The surface we are looking at joins a helix, a strand and nearby loops, with greasy side chains in the middle and charged ones around the rim. It belongs to a polymerase nucleotidyl transferase domain-containing protein from a Flavobacteriales bacterium, and it was covered by a three-helix minibinder of 67 residues.

The target sequence, possibly one domain of the protein: MGSLADILAALRRERARLFDQYGLKSMAVFGSATRDDFRPESDVDIMVEFEPGADFDYFDLLLDLQKIVQREVDLVMRTAVKPHYMEFIQKDLKYV

The starting binder: RTARETAEAIRRFYERNGEPVPEGLERFLRMLERQLEITPPGGEGLYQRLREVYEEVKKILKEVRAQ

In silico complex, binder last:
């Protein structure tokens, strides 16, 4: 699974299940996977936002996503991210 | 799932992928360090959970290296 298109397709095939199971409001791929420096062995950066009242474990979602994309995932919670960091990344978000 | 159970599942991810487990756990710890840097401390949740799992993964790495 080596391209942004392949990663998005895999995540989109699982979208309904992921959103229902983890209470997701949004999910996006960002970082090096969206740029020309992405390598097959690179981590996939994924940002999620949860519906109010969602109650589940960050690592359960992380492990599920790693199985889907078949590689390491850096999972970032949108609401936990400091505003300055969001400023750097929000142009690059590719929503699932 | 406890922090230890989560750390064991992470070890199993690398085992199932056929990767050298110590190297995989080292990369995972570096990823957690990045998440801790971008996550505000405090509140009920994520920062403390990340720290708990981080510590358990470090313990597993030490155990694996001792074998």
């Amino acid at each position: 699974m080596g391209s942004l298109a392949d990663i998005l397709a895999a995540l989109r095939r699982e979208r309904a299940r992921l959103f229902d199971q983890y209470g997701l409001k949004s999910m996006a791929v960002f970082g090096s996977a969206t740029r020309d420096d992405f390598r097959p062995e690179s981590d996939v950066d994924i940002m999620v936002e949860f519906e109010p009242g969602a109650d589940f474990d960050y690592f359960d979602l992380l492990l599920d996503l790693q199985k889907i994309v078949q590689r390491e995932v850096d999972l970032v919670m949108r609401t936990a991210v400091k505003p300055h960091y969001m400023e750097f990344i929000q142009k690059d978000l590719k929503y699932v | 799932r406890t922090a230890r159970e989560t750390a064991e599942a992470i070890r199993r991810f690398y085992e199932r992928n056929g990767e050298p487990v110590p190297e995989g756990l080292e990369r995972f710890l570096r990823m957690l360090e990045r998440q801790l840097e971008i996550t505000p401390p405090g509140g009920e949740g994520l920062y403390q959970r990340l720290r708990e799992v981080y510590e358990e993964v470090k313990k597993i790495l030490k155990e694996v290296r001792a074998q």

Nothing here was measured: the structures were predicted, and each effect came from comparing computed interfaces. Every design made substitutions in the binder and was judged against the baseline, the best design up to that point.

## Design 1: R49L

R49L, in the third helix, weakened the modelled interaction. Arg49 had rested on the target's Phe59 and formed a salt bridge with its Asp57. Leucine kept only the ring contact, so the lost charge pair may have been the cost.

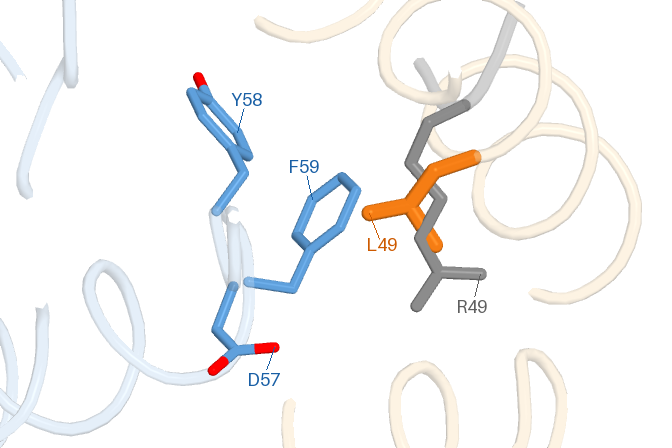
R49L beside the target's Asp57 and Phe59, with the old side chain gray, the new one orange and target residues blue. Throughout, dashed lines are the polar contacts of just the one model drawn; a bond that most other predictions lack is treated as absent in the text.

## Design 2: L46D/L50M

With L46D/L50M, the modelled interface deteriorated sharply. In the third helix, Leu46 had covered the target's Tyr58 and Met77, and Leu50 its Tyr58 and Phe59. The variant could not be placed reliably. Burying a charge there would be costly, though I cannot separate that from the methionine.

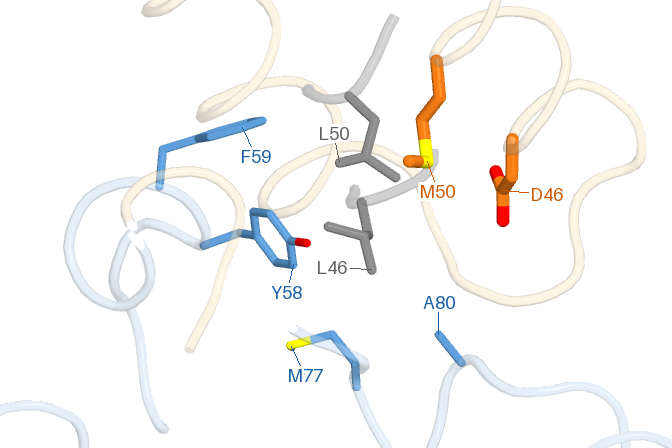
L46D/L50M laid onto the earlier pose, near the target's Tyr58, Phe59 and Met77.

## Design 3: L46M

L46M alone was expected to hurt. Methionine reached the same target residues, Tyr58 and Met77, so the contacts did not explain the loss. Perhaps branched leucine fitted better than a flexible chain.

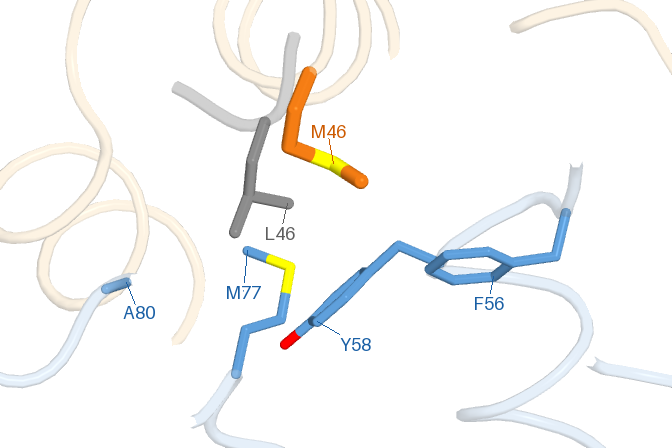
L46M with the target's Tyr58 and Met77.

## Design 4: T6R/I10M

T6R/I10M, in the first helix, made the modelled interaction much weaker. Arg6 kept threonine's contact with the target's Phe59 and added salt bridges to Asp57 and Asp60, while Met10 settled against Leu63, which isoleucine had only grazed. But the binder's Arg49 lost both Asp57 and Phe59, so the arginines may have competed.

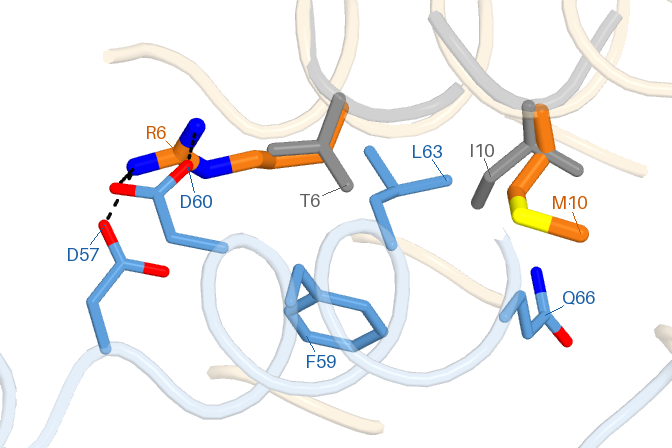
T6R/I10M near the target's Asp57, Phe59, Asp60 and Leu63.

## Design 5: P40A

P40A, in the loop after the second helix, improved the modelled interface and became the baseline. Proline had leaned on the target's Ala80; alanine made a backbone-to-backbone hydrogen bond with it. Unlike proline, alanine has an amide hydrogen to donate, which probably helped seat the loop. The binder's Glu37 also gained a backbone hydrogen bond to the target's Lys82, while Ile38 reached its Val81 and Phe13 its Leu63.

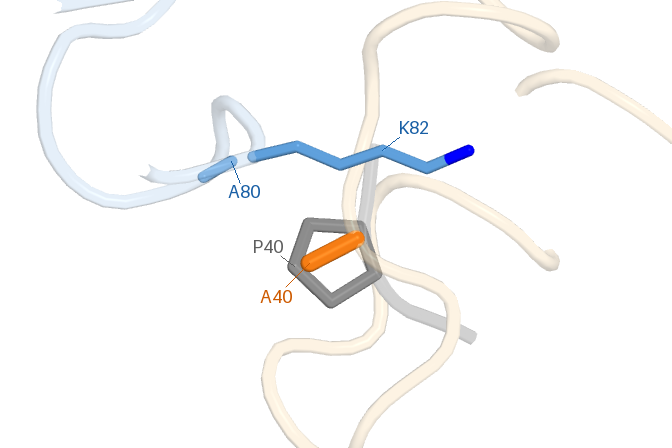
P40A beside the target's Ala80 and Lys82.

## Design 6: L32R/Q35Y

L32R/Q35Y, in the second helix, was expected to hurt badly. Leu32 had sat against the target's Phe59, and Gln35 had skimmed Tyr58 and the strand from Asp74 to Val76. No trustworthy pose emerged. A buried charge, a crowding ring or both could have been responsible.

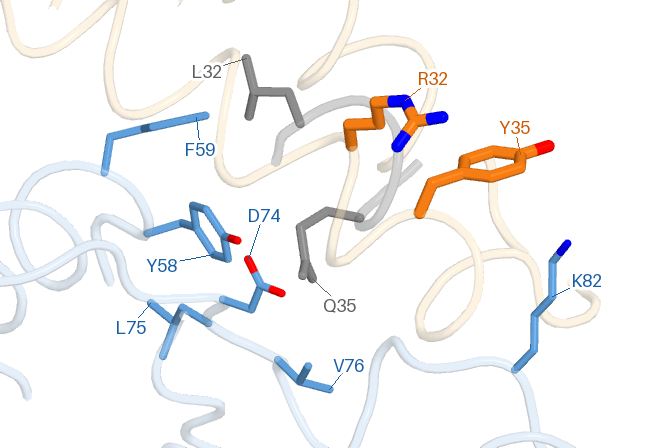
L32R/Q35Y laid onto the earlier pose, near the target's Tyr58, Phe59 and Asp74 to Val76.

## Design 7: E37N

E37N left the modelled interaction essentially unchanged, and the baseline stayed. Asparagine kept the hydrogen bond to the target's Lys82, as one might expect when the backbone makes the bond.

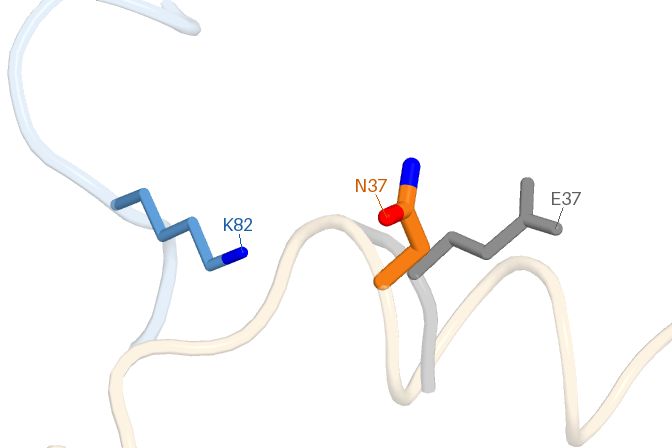
E37N next to the target's Lys82.

## Design 8: E37D/L46V

The modelled interface deteriorated with E37D/L46V. Asp37 preserved the backbone bond to the target's Lys82. Val46 still touched its Met77 and Ala80 but fell short of Tyr58, and the binder's Arg49 left Phe59. I suspect the shorter valine, although it was not tried alone.

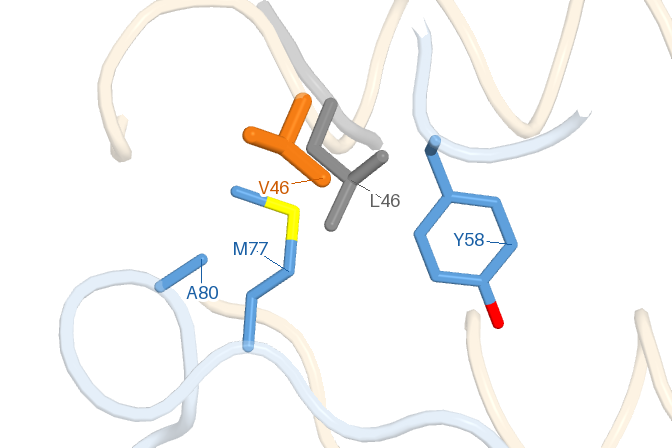
L46V with the target's Tyr58, Met77 and Ala80.

## Design 9: M31K/E44D

M31K/E44D made no real difference to the modelled interface and was not kept. In the second helix, Lys31 retained methionine's contact with the target's Asp74, adding a salt bridge to Glu72 and hydrogen bonds to Gln66 and the Val73 backbone. In the loop, Asp44 largely lost glutamate's contact with Ala80. The effects may have cancelled, or the new polar bonds may merely have replaced bonds to water.

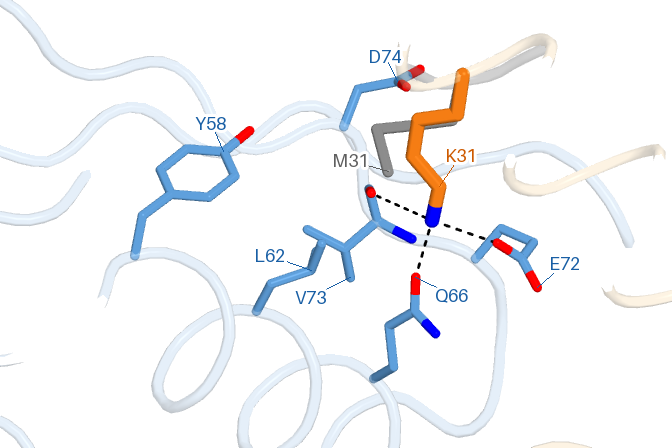
M31K among the target's Gln66, Glu72, Val73 and Asp74.

## Design 10: R27A

R27A was expected neither to help nor to hurt, and the baseline held. Alanine gave up this second-helix position's salt bridge with the target's Glu72, suggesting that the pair contributed little.

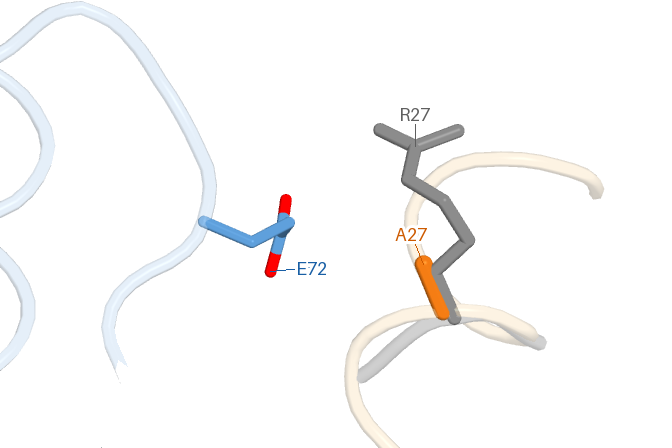
R27A opposite the target's Glu72.

## Design 11: L32F

The modelled interaction became far weaker with L32F. Phenylalanine kept leucine's contact with the target's Phe59 and added Tyr58, while the binder's Ile10 gained Phe59 and Arg49 lost it. The larger ring may have disturbed an already snug fit.

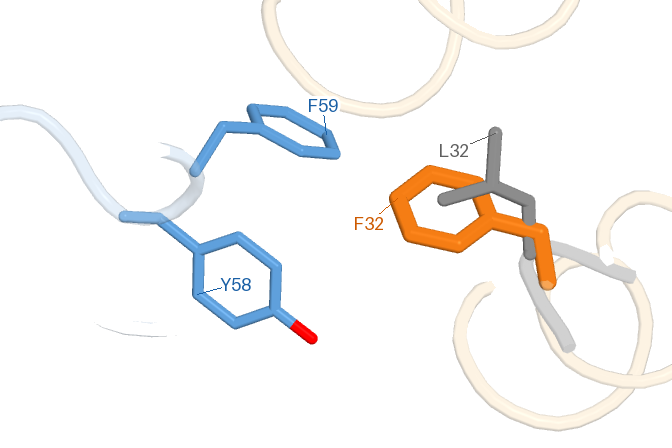
L32F against the target's Tyr58 and Phe59.

## Design 12: K62A

K62A, in the third helix, left the modelled interface much as it was and was not adopted. Neither lysine nor alanine had any lasting contact with the target.

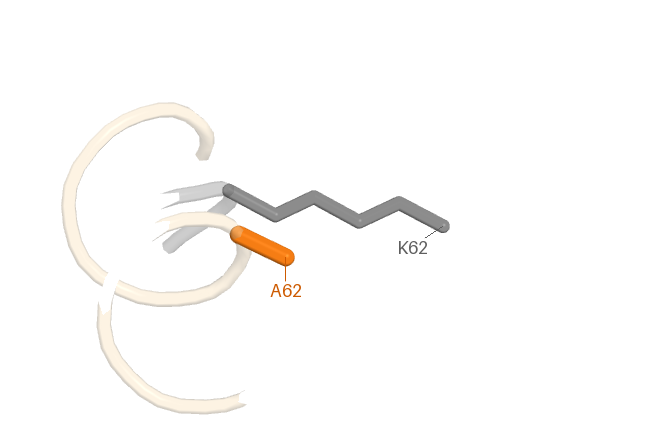
K62A, with no target residue close enough to draw.

## Design 13: F28L/M31F

F28L/M31F, in the second helix, was expected to hurt. Phe28 had covered the target's Phe59 and Leu62, whereas leucine held neither. Phe31 moved to Tyr58 and Leu62, away from methionine's partner Asp74, and the binder's Tyr14 lost its hydrogen bond to Glu72. Relocating the ring apparently did not make up for these losses.

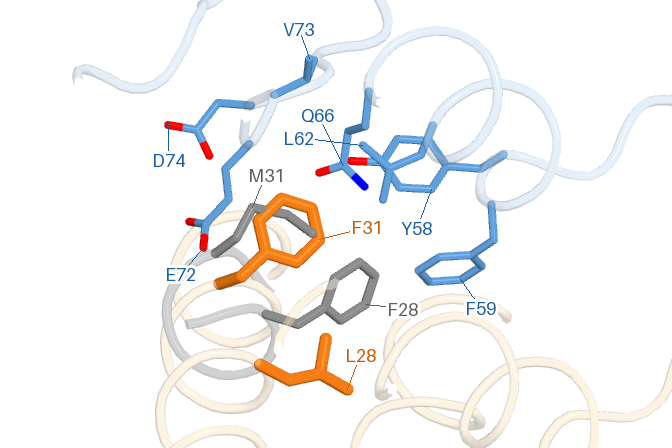
F28L/M31F near the target's Tyr58, Phe59, Leu62 and Asp74.

## Design 14: Q35F/I38D

Q35F/I38D weakened the modelled interaction severely. Phe35 gained firmer contact than glutamine had, against the target's Tyr58 and Met77. But Ile38, ending the second helix, had nestled among the target's Val76, Val81 and Tyr85 and bonded to the Lys82 backbone; aspartate only brushed Ala80 and Lys82. The backbone bonds from the binder's Glu37 and Ala40 vanished too, as did its Arg34 bridge to Asp43. Losing a hydrophobic anchor plausibly loosened this whole end.

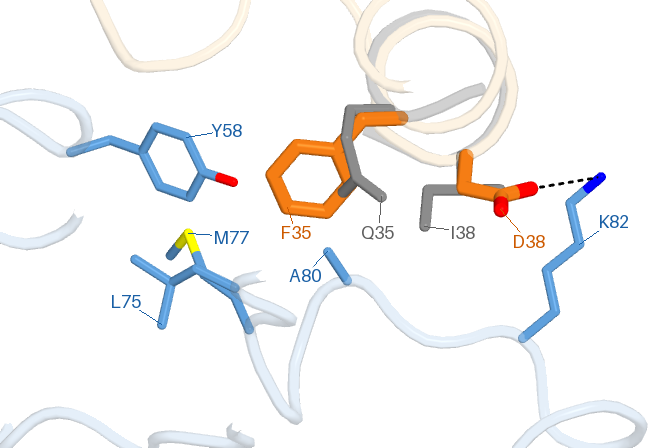
Q35F/I38D near the target's Tyr58, Met77, Ala80 and Lys82, with the old binder laid onto the new pose.

## Design 15: F28M/R49I

F28M/R49I strengthened the modelled interaction, and both substitutions joined P40A in the baseline. Met28 kept the target's Leu62 but released Phe59, which the binder's Ile10 now reached; Met31 also gained Leu62. Arg49 by then had only its Phe59 contact, and isoleucine kept that and added Phe56. The hydrophobic surfaces may have meshed better, but neither substitution can take sole credit.

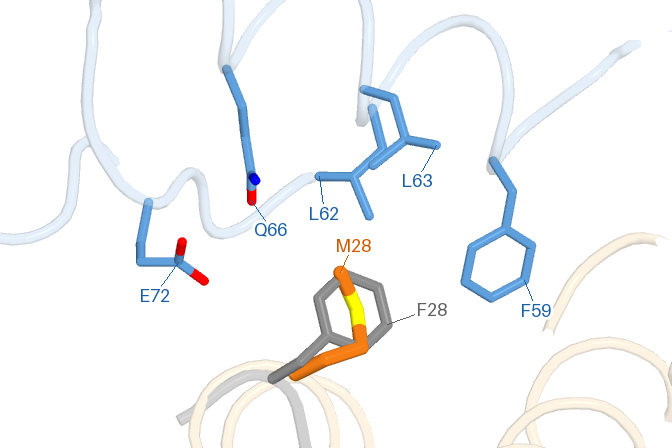
F28M near the target's Phe59, Leu62 and Leu63.

## Design 16: Y14Q/L46S

With Y14Q/L46S, the modelled interface deteriorated greatly. In the first helix, Tyr14 had lain against the target's Glu72 and hydrogen-bonded to it; glutamine made no stable contact. Ser46 lost the target's Tyr58 and scarcely reached Phe56, Met77 and Ala80, all of which leucine had covered. Either loss could have mattered.

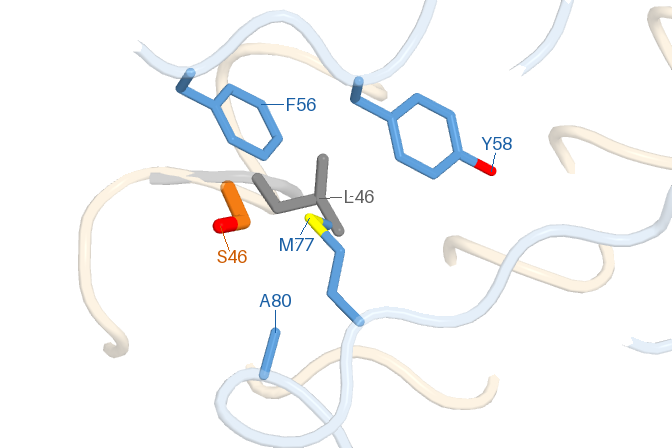
L46S with the target's Phe56, Tyr58, Met77 and Ala80.

## Design 17: R34L

R34L was expected to hurt a great deal. From the second helix, Arg34 had formed salt bridges with the target's Asp43 and Asp74. Leucine cannot pair with either, and the variant found no dependable pose, suggesting that these bridges helped position the binder.

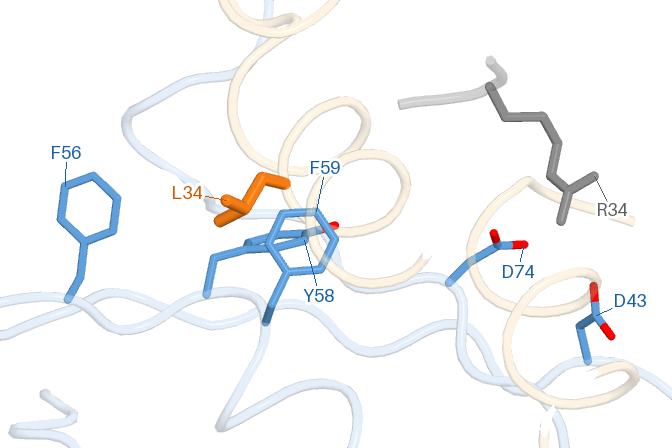
R34L laid onto the earlier pose, near the target's Asp43 and Asp74.

## Design 18: T6N/I38P

T6N/I38P left the modelled interaction much weaker. Thr6 had touched the target's Phe59, and Ile38 had held its Val76, Val81, Tyr85 and Lys82 backbone. The new pose was too uncertain to read. Proline could have distorted the helix end, though the more polar asparagine may have contributed.

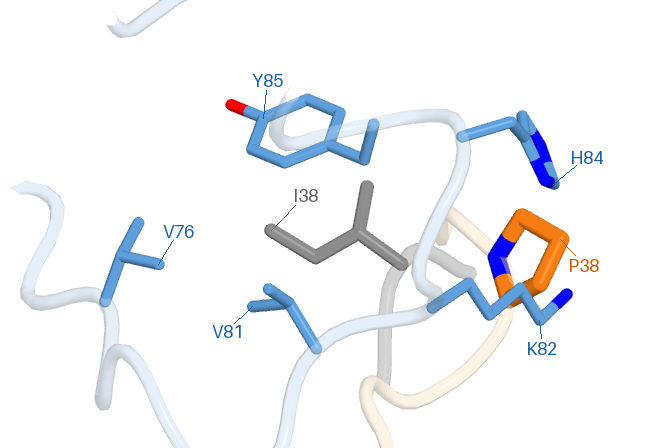
I38P laid onto the earlier pose, near the target's Val76, Val81, Lys82 and Tyr85.

## What the predictions favored

The best was design 15, carrying F28M/P40A/R49I. Its interface was confidently predicted and far better than the starting one.

Its sequence: RTARETAEAIRRFYERNGEPVPEGLERMLRMLERQLEITAPGGEGLYQILREVYEEVKKILKEVRAQ

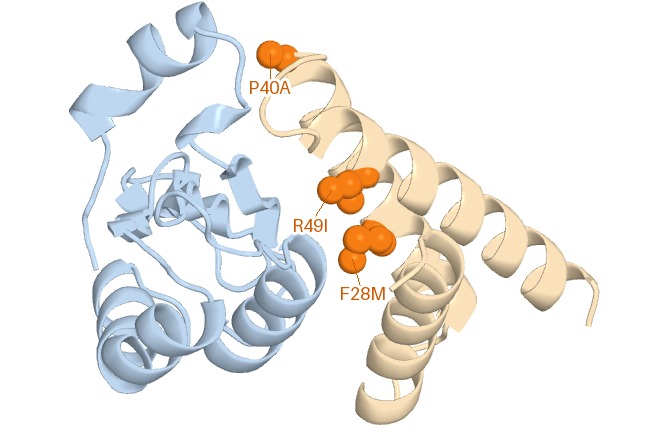
The final complex, with the target pale blue, the binder pale orange and side chains that differ from the start as orange spheres.

So what did this target want? The predictions favored well-fitted hydrophobic side chains over its Phe56, Tyr58, Phe59, Leu62 and Met77. On the binder, that meant leucine at 32, 46 and 50, with Met28 and Ile49 as a pair. Every design that replaced Leu32 or Leu46 fared worse, even with another hydrophobic residue.

Farther along, they favored Ile38 against the target's Val76, Val81 and Tyr85, and alanine at 40, whose backbone could bond to Ala80. Among the charges, binder Arg34, facing Asp43 and Asp74, was the one to keep, while binder positions 27, 37 and 62 each tolerated a neutral replacement.

The things to avoid, in these models, were extra bulk at 32, charged or small polar residues in the hydrophobic contacts, and probably proline at 38. Added salt bridges were no guarantee of a stronger predicted interaction.